Changing an antibody Fv against a bacterial winged helix-turn-helix protein

The target is a bacterial winged helix-turn-helix domain-containing protein: MAEERFQTLHPDPGKQGENIVKWKYEAVRAALLQQIPDQGEGALFSELPDGVRKALSPKQLDELGSVSWYVTTVKLDLEARGEIRRVSGRGPQRLLRNGD

The starting design is an antibody Fv: VH: EVQLVESGGGLVQPGGSLRLSCAASGYTSSSFFINWVRQAPGKGLEWMGWIFVSEGFTIYADSVKGRFTFSLDTSKSTAYLQMNSLRAEDTAVYYCARSWYNDTLDYWGQGTLVTVSS VL: DIQMTQSPSSLSASVGDRVTITCKASQNIYKYLAWYQQKPGKAPKALIYSTSKLQSGVPYRFSGSGSGTDFTLTISSLQPEDFATYYCQQDYGSPSTFGQGTKVEIK

Modelled complex:
């Protein structure tokens, strides 16, 4: 199974997501959902790249590429699919998982 | 090909403010970061943070949080660095540089000099 | 913060020499290490990313190696245009950090 790909979404209707390798999408998605709570103040977006770096395996880190870029790309997809949301209010961007 | 051009550098007094520009061109996707990197005279490189061009998401180095702000004007394909409460130690050449899905700063502007002096 | 320490701080070498520059990280950064060349009065130029991958357009005499905490940039046969300062950079942790630089002077 060579490079199966996944088309990410963008929450802004006028913008396109990115076509990325599927295992990279799935690894970063899993790590992001581990970092983003379903209640409370939410996770700071600015801290997500570091949290994801720590959650990925050495093999994943060696093969992924830019953690910050994949975190940002997959985070936008999760917003577009309604899996996470931006917490409203002033200040740095915070994120919460949506309930089912 | 991607090109980045900084402007807006100059002489400013301590406590003053200055806004730098980074004009970007030659890209087809805006899903990339503009990083700000500075270099004090005769010194090494210091990463200051990035802004994601598509969305305006930012990450700042601790050394510049609170005093410096990144922003975008997407209609002009330009990123901005707003510098407030400037100090003598902020004297440096300021670069903007692109990072993308690889973990490198692959395109750099020519730099713009900021001098903070009485 | 992850500290990056380069050695040596400066060196002089002749055209044709093999030159090595080392970079040590204060903690494991896996392969998230890049190398840059900066000539006087110019912006840095990317040479190597992901420890060992050559940036497009960079001559093959440049190579990178290492992992974890210990990294090396090698110039296999020094050329006159290689007079510059070289910086390593980690992008594993935030903030991203650079080494202090290694100045390479041509005899």
């Amino acid at each position: 199974m060579a490079e199966e790909r996944f088309q990410t979404l963008h929450p802004d209707p006028g913008k396109q997501g990115e076509n990325i390798v599927k295992w990279k999408y799935e690894a970063v998605r899993a790590a992001l959902l581990q970092q983003i709570p379903d209640q409370g103040e939410g996770a700071l977006f600015s801290e997500l790249p570091d949290g994801v770096r720590k959650a990925l395996s050495p093999k994943q880190l060696d093969e992924l590429g830019s953690v910050s870029w994949y975190v940002t790309t997959v985070k936008l997809d999760l917003e577009a699919r309604g899996e996470i949301r931006r917490v409203s209010g002033r200040g740095p961007q915070r994120l919460l998982r949506n309930g089912d | 090909e991607v090109q980045l051009v900084e402007s807006g550098g100059g002489l400013v007094q301590p406590g003053g403010s200055l806004r730098l520009s980074c004009a970007a061109s030659g890209y087809t996707s805006s899903s990339f970061f503009i990083n700000w990197v500075r270099q004090a005279p005769g010194k090494g490189l210091e990463w200051m943070g990035w802004i994601f061009v598509s969305e305006g998401f930012t990450i700042y180095a601790d050394s510049v949080k609170g005093r410096f702000t990144f922003s975008l004007d997407t209609s002009k394909s330009t990123a901005y660095l707003q510098m407030n409460s400037l100090r003598a130690e902020d004297t440096a050449v300021y670069y903007c540089a692109r990072s993308w899905y690889n973990d490198t700063l692959d395109y750099w502007g020519q730099g713009t000099l900021v001098t903070v002096s009485s | 913060d992850i500290q990056m320490t380069q050695s040596p701080s400066s060196l002089s070498a002749s055209v044709g020499d093999r030159v090595t520059i080392t970079c040590k990280a204060s903690q494991n950064i896996y392969k998230y290490l890049a190398w840059y060349q900066q000539k006087p009065g110019k912006a840095p130029k990317a040479l190597i990313y992901s420890t060992s991958k050559l940036q497009s357009g960079v001559p093959y005499r440049f190579s990178g190696s290492g992992s974890g905490t210990d990294f090396t940039l090698t110039i296999s046969s020094l050329q006159p245009e290689d007079f510059a300062t070289y910086y390593c950079q980690q992008d594993y942790g935030s903030p991203s950090t650079f080494g202090q630089g290694t100045k390479v002077e041509i005899k």

All structures here are modeled and all binding outcomes are predictions drawn from them, with nothing measured. The prefixes H: and L: mark the binder's heavy and light chains, each numbered sequentially, and unprefixed residues belong to the target.

The heavy chain sits around the target helix bearing Trp69. In CDR-H1, H:Ser29 and H:Ser31 hydrogen-bond to Glu18, while H:Phe33 lies against Ser68 and Trp69. CDR-H2 reaches the loop residues His10 and Lys15 and covers Phe45, Thr72 and Leu76. From CDR-H3, H:Trp100 and H:Tyr101 also meet Trp69. The light chain lies alongside, with L:Tyr30 and L:Tyr32 on Leu61 and L:Tyr92 on Arg53. This design is the first running best.

1. H:F57Y + H:W100G + L:S94E ranks better and becomes the running best. In CDR-H2, H:Tyr57 keeps a ring against Phe45 and Thr72 and adds hydrogen bonds to Lys75 and Arg86. H:Gly100 gives up the tryptophan's packing on Trp69. In CDR-L3, L:Glu94 turns a marginal contact into a salt bridge with Arg53 and a hydrogen bond to Ser68. The new polar contacts may help, but no substitution can be credited alone.

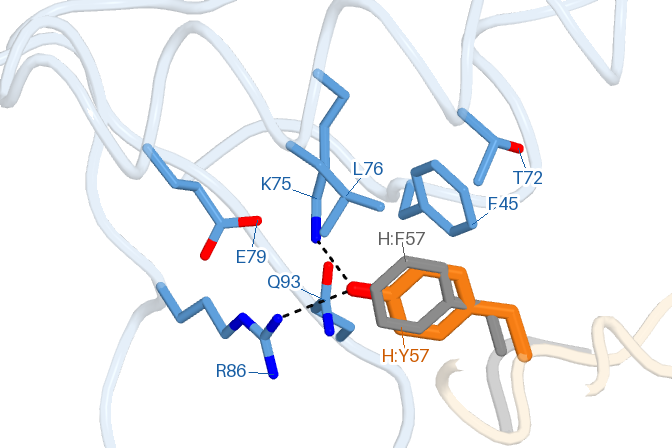
H:F57Y near Phe45, Thr72, Lys75 and Arg86, with the old side chain gray, the new one orange and target residues blue. In every panel, a dashed line is a polar contact in that particular model; a bond that most other predictions lack is treated as absent in the text.

2. With H:F33I + H:I59V + H:G100P, computed binding goes down sharply. H:Ile33 still meets Ser68 and Trp69, though without a flat aromatic face. The shorter H:Val59 loses the isoleucine's contact with Ser46. H:Pro100 makes as little contact as glycine did, but may restrict the shape of CDR-H3.

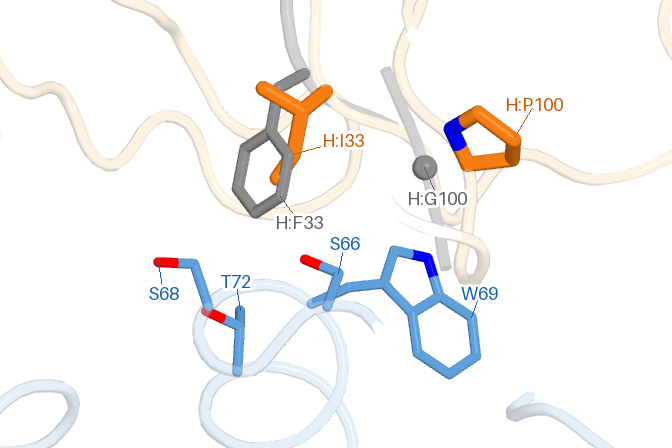
H:F33I and H:G100P beside Ser66, Ser68 and Trp69.

3. H:S29A + H:S31V ranks worse. Removing the serine hydroxyls removes their hydrogen bonds to Glu18. H:Val31 makes backbone bonds to Glu18 and Trp69 and rests on Trp69 and Thr72, and H:Ser30 picks up Glu18. These replacements apparently fall short, and CDR-H2 also loses bonds to His10 and Lys15.

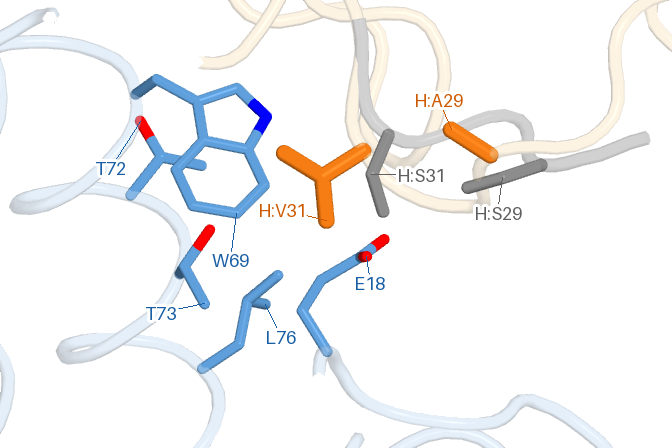
H:S29A and H:S31V near Glu18, Trp69 and Thr72.

4. H:S29T + H:Y57R + H:G100R is predicted to be severely damaging. The model finds no reliable placement for the binder, so its contacts cannot be read. One possible problem is that H:Arg57 brings positive charge to where tyrosine bonded with Lys75 and Arg86.

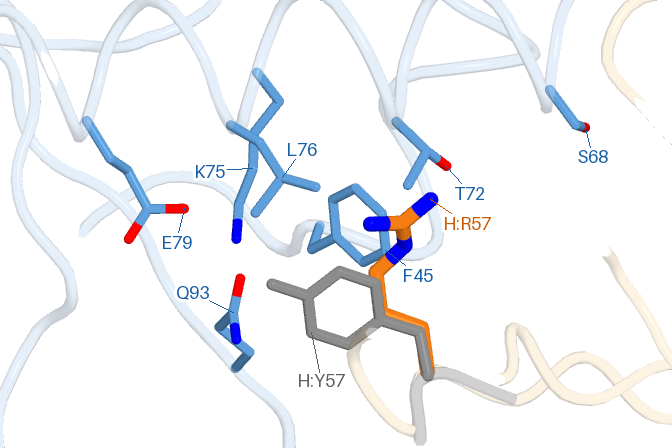
H:Y57R near Phe45, Thr72 and Lys75, with the variant laid onto the running best's pose.

5. H:S31A + H:Y57M + H:Y101W is predicted to be tolerated, ranking about level, and is not kept. H:Ala31 loses its hydrogen bond to Glu18 but stays against it. H:Met57 trades the tyrosine's polar bonds for packing on Lys75 and Leu76, while still covering Phe45 and Thr72. H:Trp101 leaves Tyr70 but retains Trp69 and the backbone bond to Ser66. Hydrophobic cover may be enough at H:57.

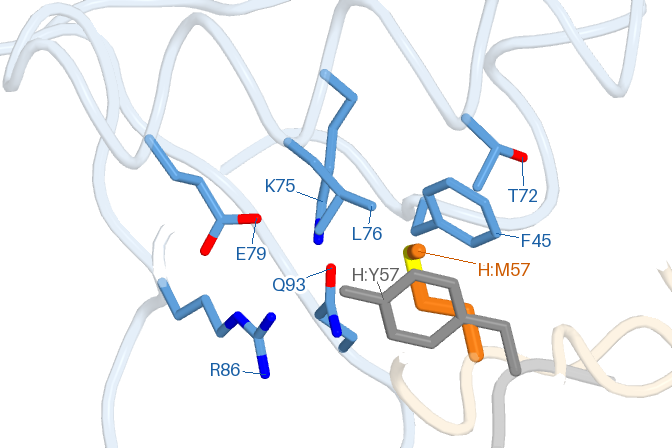
H:Y57M among Phe45, Thr72, Lys75 and Leu76.

6. Predicted affinity decreases steeply for H:S29P + H:F33Y + H:S54I. H:Pro29 loses Glu18. In CDR-H2, H:Ile54 rests against His10 and Lys15, where serine formed hydrogen bonds. H:Tyr33 adds bonds to the backbone of Ser68 and Trp69, yet the combination suffers, perhaps because it strips polar partners from the target's loop.

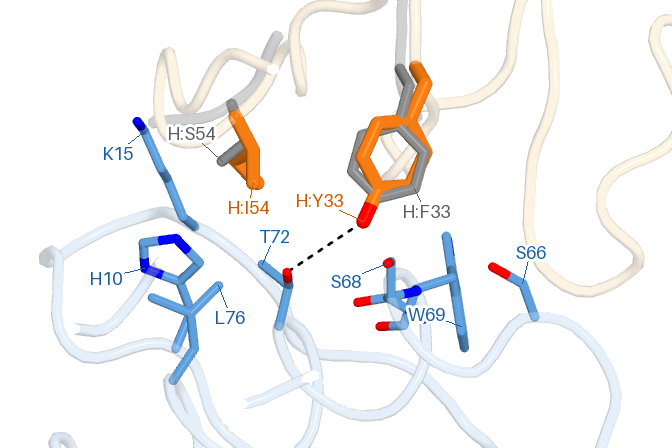
H:F33Y and H:S54I with His10, Lys15, Ser68 and Trp69.

7. H:S31R + H:Y101W ranks worse. H:Arg31 forms a salt bridge with Glu18, but H:Ser29 loses its bond to that residue and H:Ser54 loses His10 and Lys15. H:Trp101 behaves as in variant 5, where it was part of a tolerated set. Suspicion therefore falls on the arginine, whose bulk may disturb its neighbors despite the matching charge.

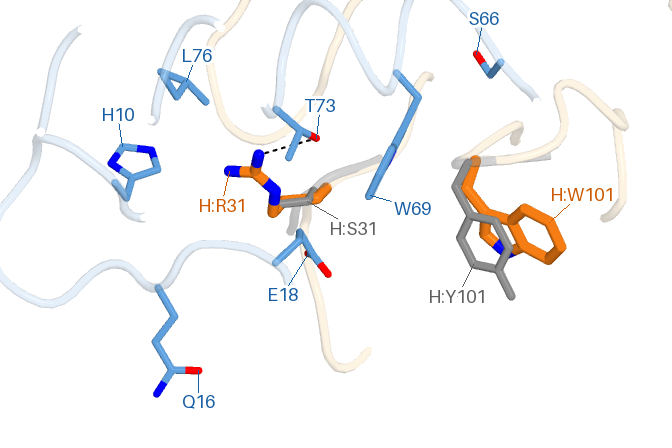
H:S31R and H:Y101W near Glu18, Ser66 and Trp69.

8. For H:F33Y + L:E94D, computed binding goes down a long way. H:Tyr33 again bonds to the backbone of Ser68 and Trp69. The shorter L:Asp94 holds Arg53 but no longer reaches Ser68, and H:Glu55 loses its salt bridge with Lys15. These changes hardly explain so large a drop, though the tyrosine hydroxyl may be a poor fit against the helix.

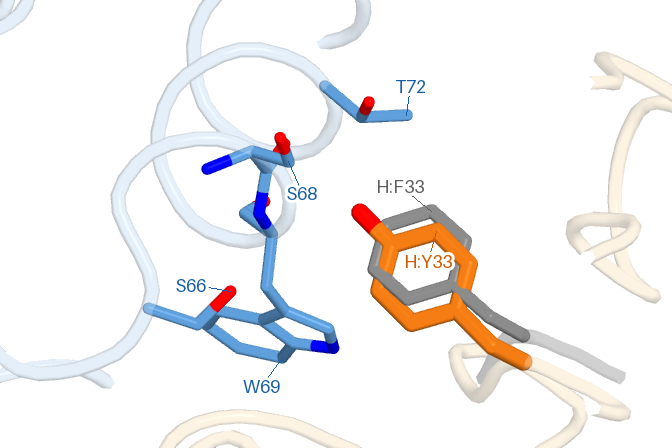
H:F33Y beside Ser68, Trp69 and Thr72.

9. H:F52P + H:Y57F + H:Y101Q leaves predicted affinity about unchanged, and the running best stays. H:Pro52 gives up Thr72, and H:Phe57, without its hydroxyl, lies on Phe45, Ser46 and Pro49. Bonds to Glu18, His10 and Lys15 are lost, possibly offset by H:Glu55 engaging Lys75 and Gln93. H:Gln101 preserves the Ser66 backbone bond and Trp69 contact, suggesting that this position needs no aromatic ring.

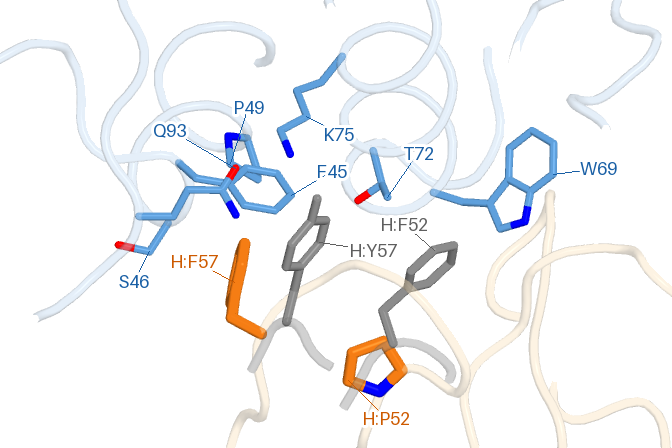
H:F52P and H:Y57F near Phe45, Ser46, Pro49 and Thr72.

10. H:I59P + L:Y30F + L:Y32N is predicted to be damaging. H:Pro59 loses Ser46. In CDR-L1, L:Phe30 keeps the ring on Pro58 and Leu61 and adds Asp62. The small L:Asn32 only grazes Leu61 and Gly65, where tyrosine both packed and bonded to the backbone. The vacated surface at H:59 and L:32 is a plausible cause.

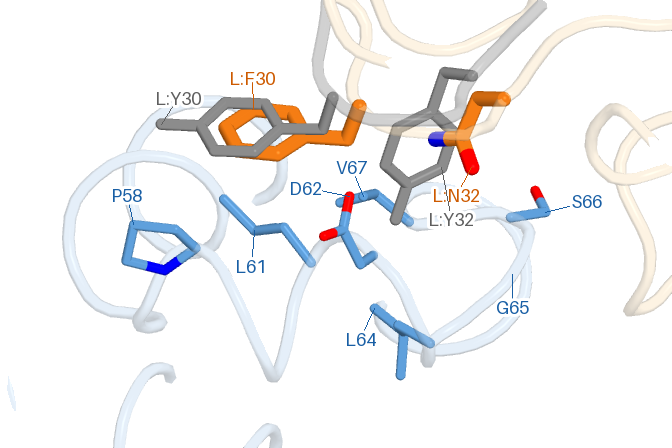
L:Y30F and L:Y32N beside Pro58, Leu61, Asp62 and Gly65.

11. H:S29M + H:S54L + L:Y30F ranks far worse. L:Phe30 reproduces the tyrosine's packing, so the heavy chain is the likelier source. H:Met29 loses Glu18, and H:Leu54 leans on His10 without the serine's bonds to His10 and Lys15. As in variant 6, nonpolar side chains seem ill-suited to this polar loop.

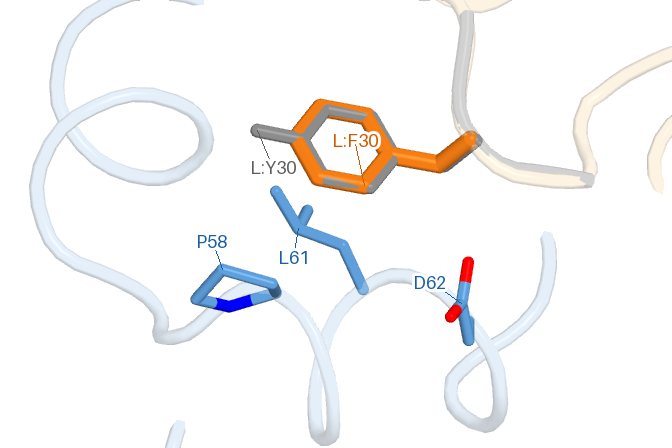
L:Y30F beside Pro58, Leu61 and Asp62.

12. Predicted affinity increases with H:Y101P + H:T104V + L:E94Q, the new running best. H:Pro101 keeps the tyrosine's backbone bond to Ser66 and its packing on Trp69 and Tyr70. H:Val104, like the threonine, makes no lasting target contact, and L:Gln94 gives up the Arg53 salt bridge and Ser68 bond. The contacts do not explain the gain, although proline might stiffen CDR-H3 in a useful shape.

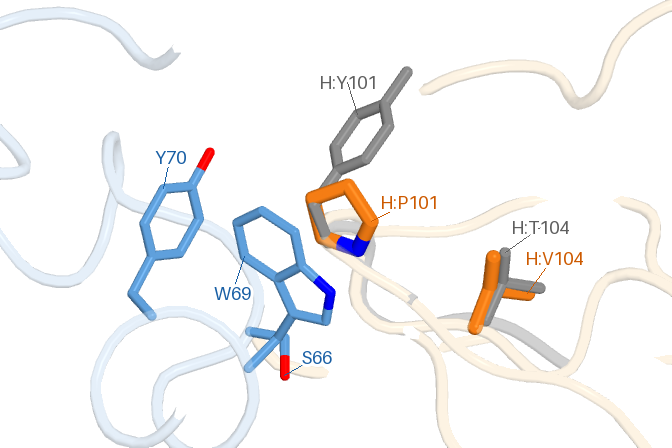
H:Y101P and H:T104V, shown with Ser66, Trp69 and Tyr70.

13. Computed binding goes down with H:S54P + H:D103E. H:Pro54 has neither a hydroxyl nor a backbone NH, and the bonds to His10 and Lys15 disappear, as does the bond from H:Ser29 to Glu18. In CDR-H3, H:Glu103 lies against Gly65, whereas aspartate met Ser66. The weakened hold on the target's loop may account for the result.

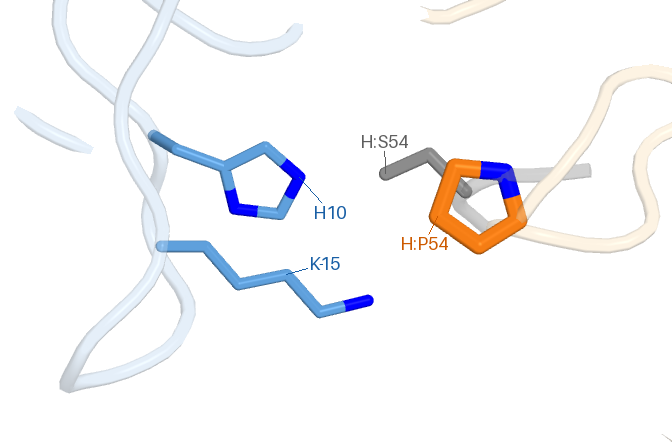
H:S54P next to His10 and Lys15.

14. H:F33Y + H:Y57R + L:S50E ranks far worse, with no trustworthy model of the complex. L:Ser50, in CDR-L2, had no stable target contact to lose. H:Tyr33 and H:Arg57 have each appeared in earlier steep declines, which casts doubt on both without separating their effects.

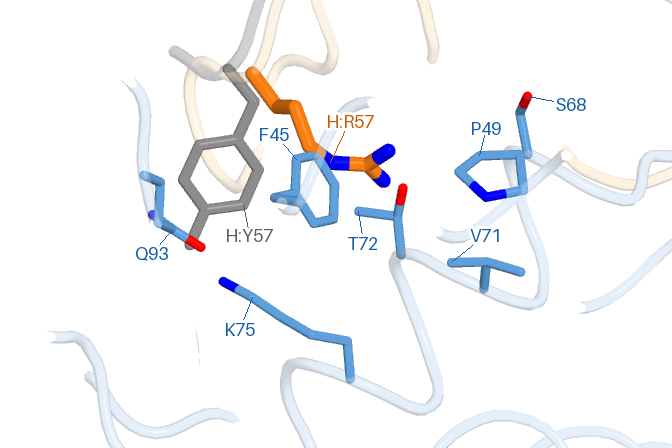
H:Y57R near Phe45, Thr72 and Lys75, with the variant superimposed on the running best's pose.

15. H:Y57F + L:Y32F is predicted to be tolerated, with no clear change, and is not carried forward. H:Phe57 loses the bonds to Lys75 and Arg86 but still covers Phe45, Thr72, Leu76 and Arg86. L:Phe32 loses the backbone bonds to Leu61 and Gly65 but stays on Leu61 and Val67. At both positions, packing appears to matter more than the hydroxyl.

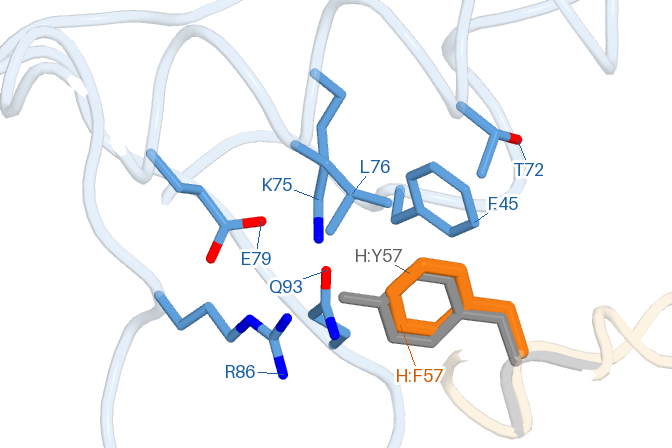
H:Y57F among Phe45, Thr72, Lys75, Leu76 and Arg86.

16. Predicted affinity decreases for H:S54D + H:G100W + H:P101Y. H:Asp54 keeps the serine's bonds and adds a salt bridge with Lys15, but H:Glu55 loses His10 and H:Ser31 loses its bond to Glu18. The restored H:Trp100 and H:Tyr101 both meet Trp69, without the proline's contact with Tyr70. Adjacent acids in CDR-H2 or a bulkier CDR-H3 could be responsible.

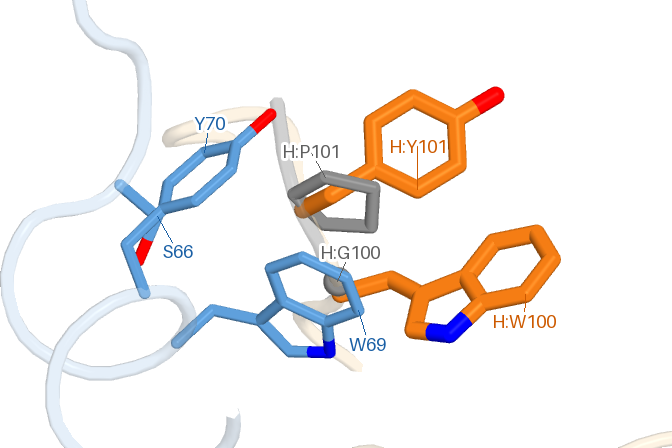
H:G100W and H:P101Y beside Ser66, Trp69 and Tyr70.

17. H:E55D + H:D103G is predicted to be advantageous and becomes the running best. The shorter H:Asp55 keeps Leu76 and gives up His10 and a salt bridge with Arg86, but no longer sits near the like-charged Asp12. H:Gly103 scarcely reaches Ser66, where aspartate had packed. H:Tyr57 exchanges its bonds to Lys75 and Arg86 for the backbone of Ser46. Less charge repulsion may contribute, though the contacts give no full explanation.

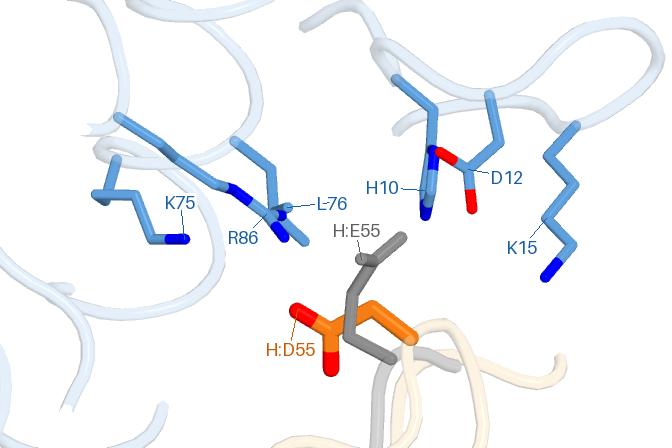
H:E55D near His10, Asp12, Leu76 and Arg86.

18. H:S29T + H:G100K + L:G93R ranks far worse, and the binder's placement is too uncertain to interpret. Both glycines had only brushed the target, H:Gly100 near Ser66 and Trp69 and L:Gly93 near Arg53. Long, positive side chains may crowd these spots, and L:Arg93 could repel Arg53. The effect of H:Thr29 on the Glu18 bond is unknown.

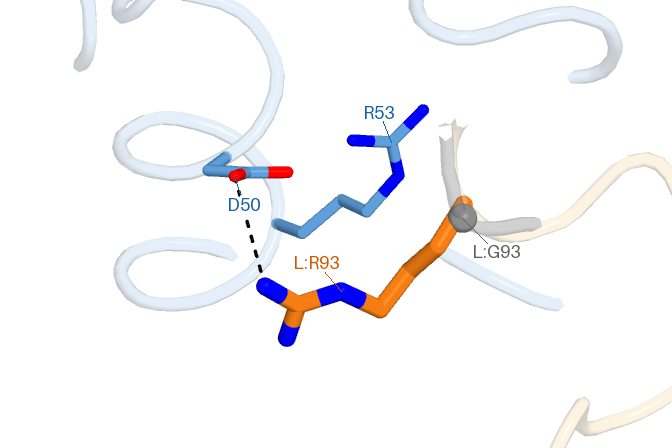
L:G93R near Asp50 and Arg53.

The overall best is variant 17, which ranks far better than the start and has a confidently modeled interface. Relative to the start, it carries H:E55D + H:F57Y + H:W100G + H:Y101P + H:D103G + H:T104V + L:S94Q.

Its sequence is: VH: EVQLVESGGGLVQPGGSLRLSCAASGYTSSSFFINWVRQAPGKGLEWMGWIFVSDGYTIYADSVKGRFTFSLDTSKSTAYLQMNSLRAEDTAVYYCARSGPNGVLDYWGQGTLVTVSS VL: DIQMTQSPSSLSASVGDRVTITCKASQNIYKYLAWYQQKPGKAPKALIYSTSKLQSGVPYRFSGSGSGTDFTLTISSLQPEDFATYYCQQDYGQPSTFGQGTKVEIK

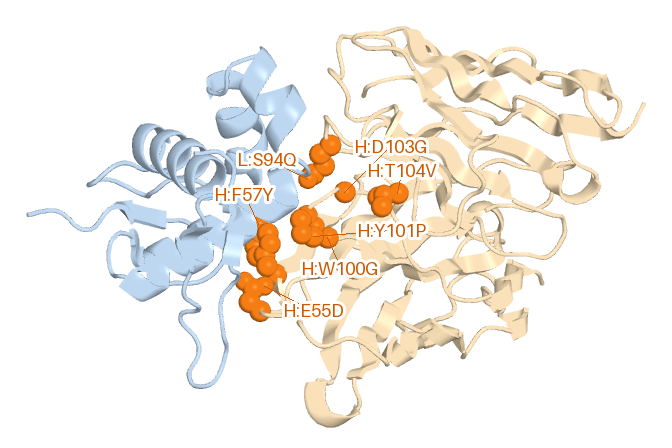
The whole final complex, with the target pale blue, the binder pale orange and side chains that differ from the start as orange spheres.

For this target, the predictions favor small residues facing the loop bearing His10, Lys15 and Glu18. Serine is preferred at H:29 and H:54, since every variant replacing either ranks worse, and H:31 accepts serine or, in one combination, alanine.

Against the helix, they favor H:Phe33 on Ser68 and Trp69, glycine at H:100, and a backbone bond from H:101 to Ser66, with proline there in the best design. H:57 suits an uncharged side chain that covers Phe45, whether tyrosine, phenylalanine or methionine, and H:Ile59 is worth keeping on Ser46. H:Asp55 and H:Gly103 are favored as a pair. On the light chain, the best design keeps rings at L:30, L:32 and L:92 around Leu61, and needs no salt bridge from L:94.

The predictions disfavor tyrosine or isoleucine at H:33, bulky hydrophobic residues at H:29 and H:54, arginine at H:31 or H:57, and arginine or lysine at H:100. All were tried in combinations, so individual blame remains an inference. An added hydrogen bond or salt bridge is a poor guide by itself here, and compact side chains that preserve the surrounding fit tend to fare better.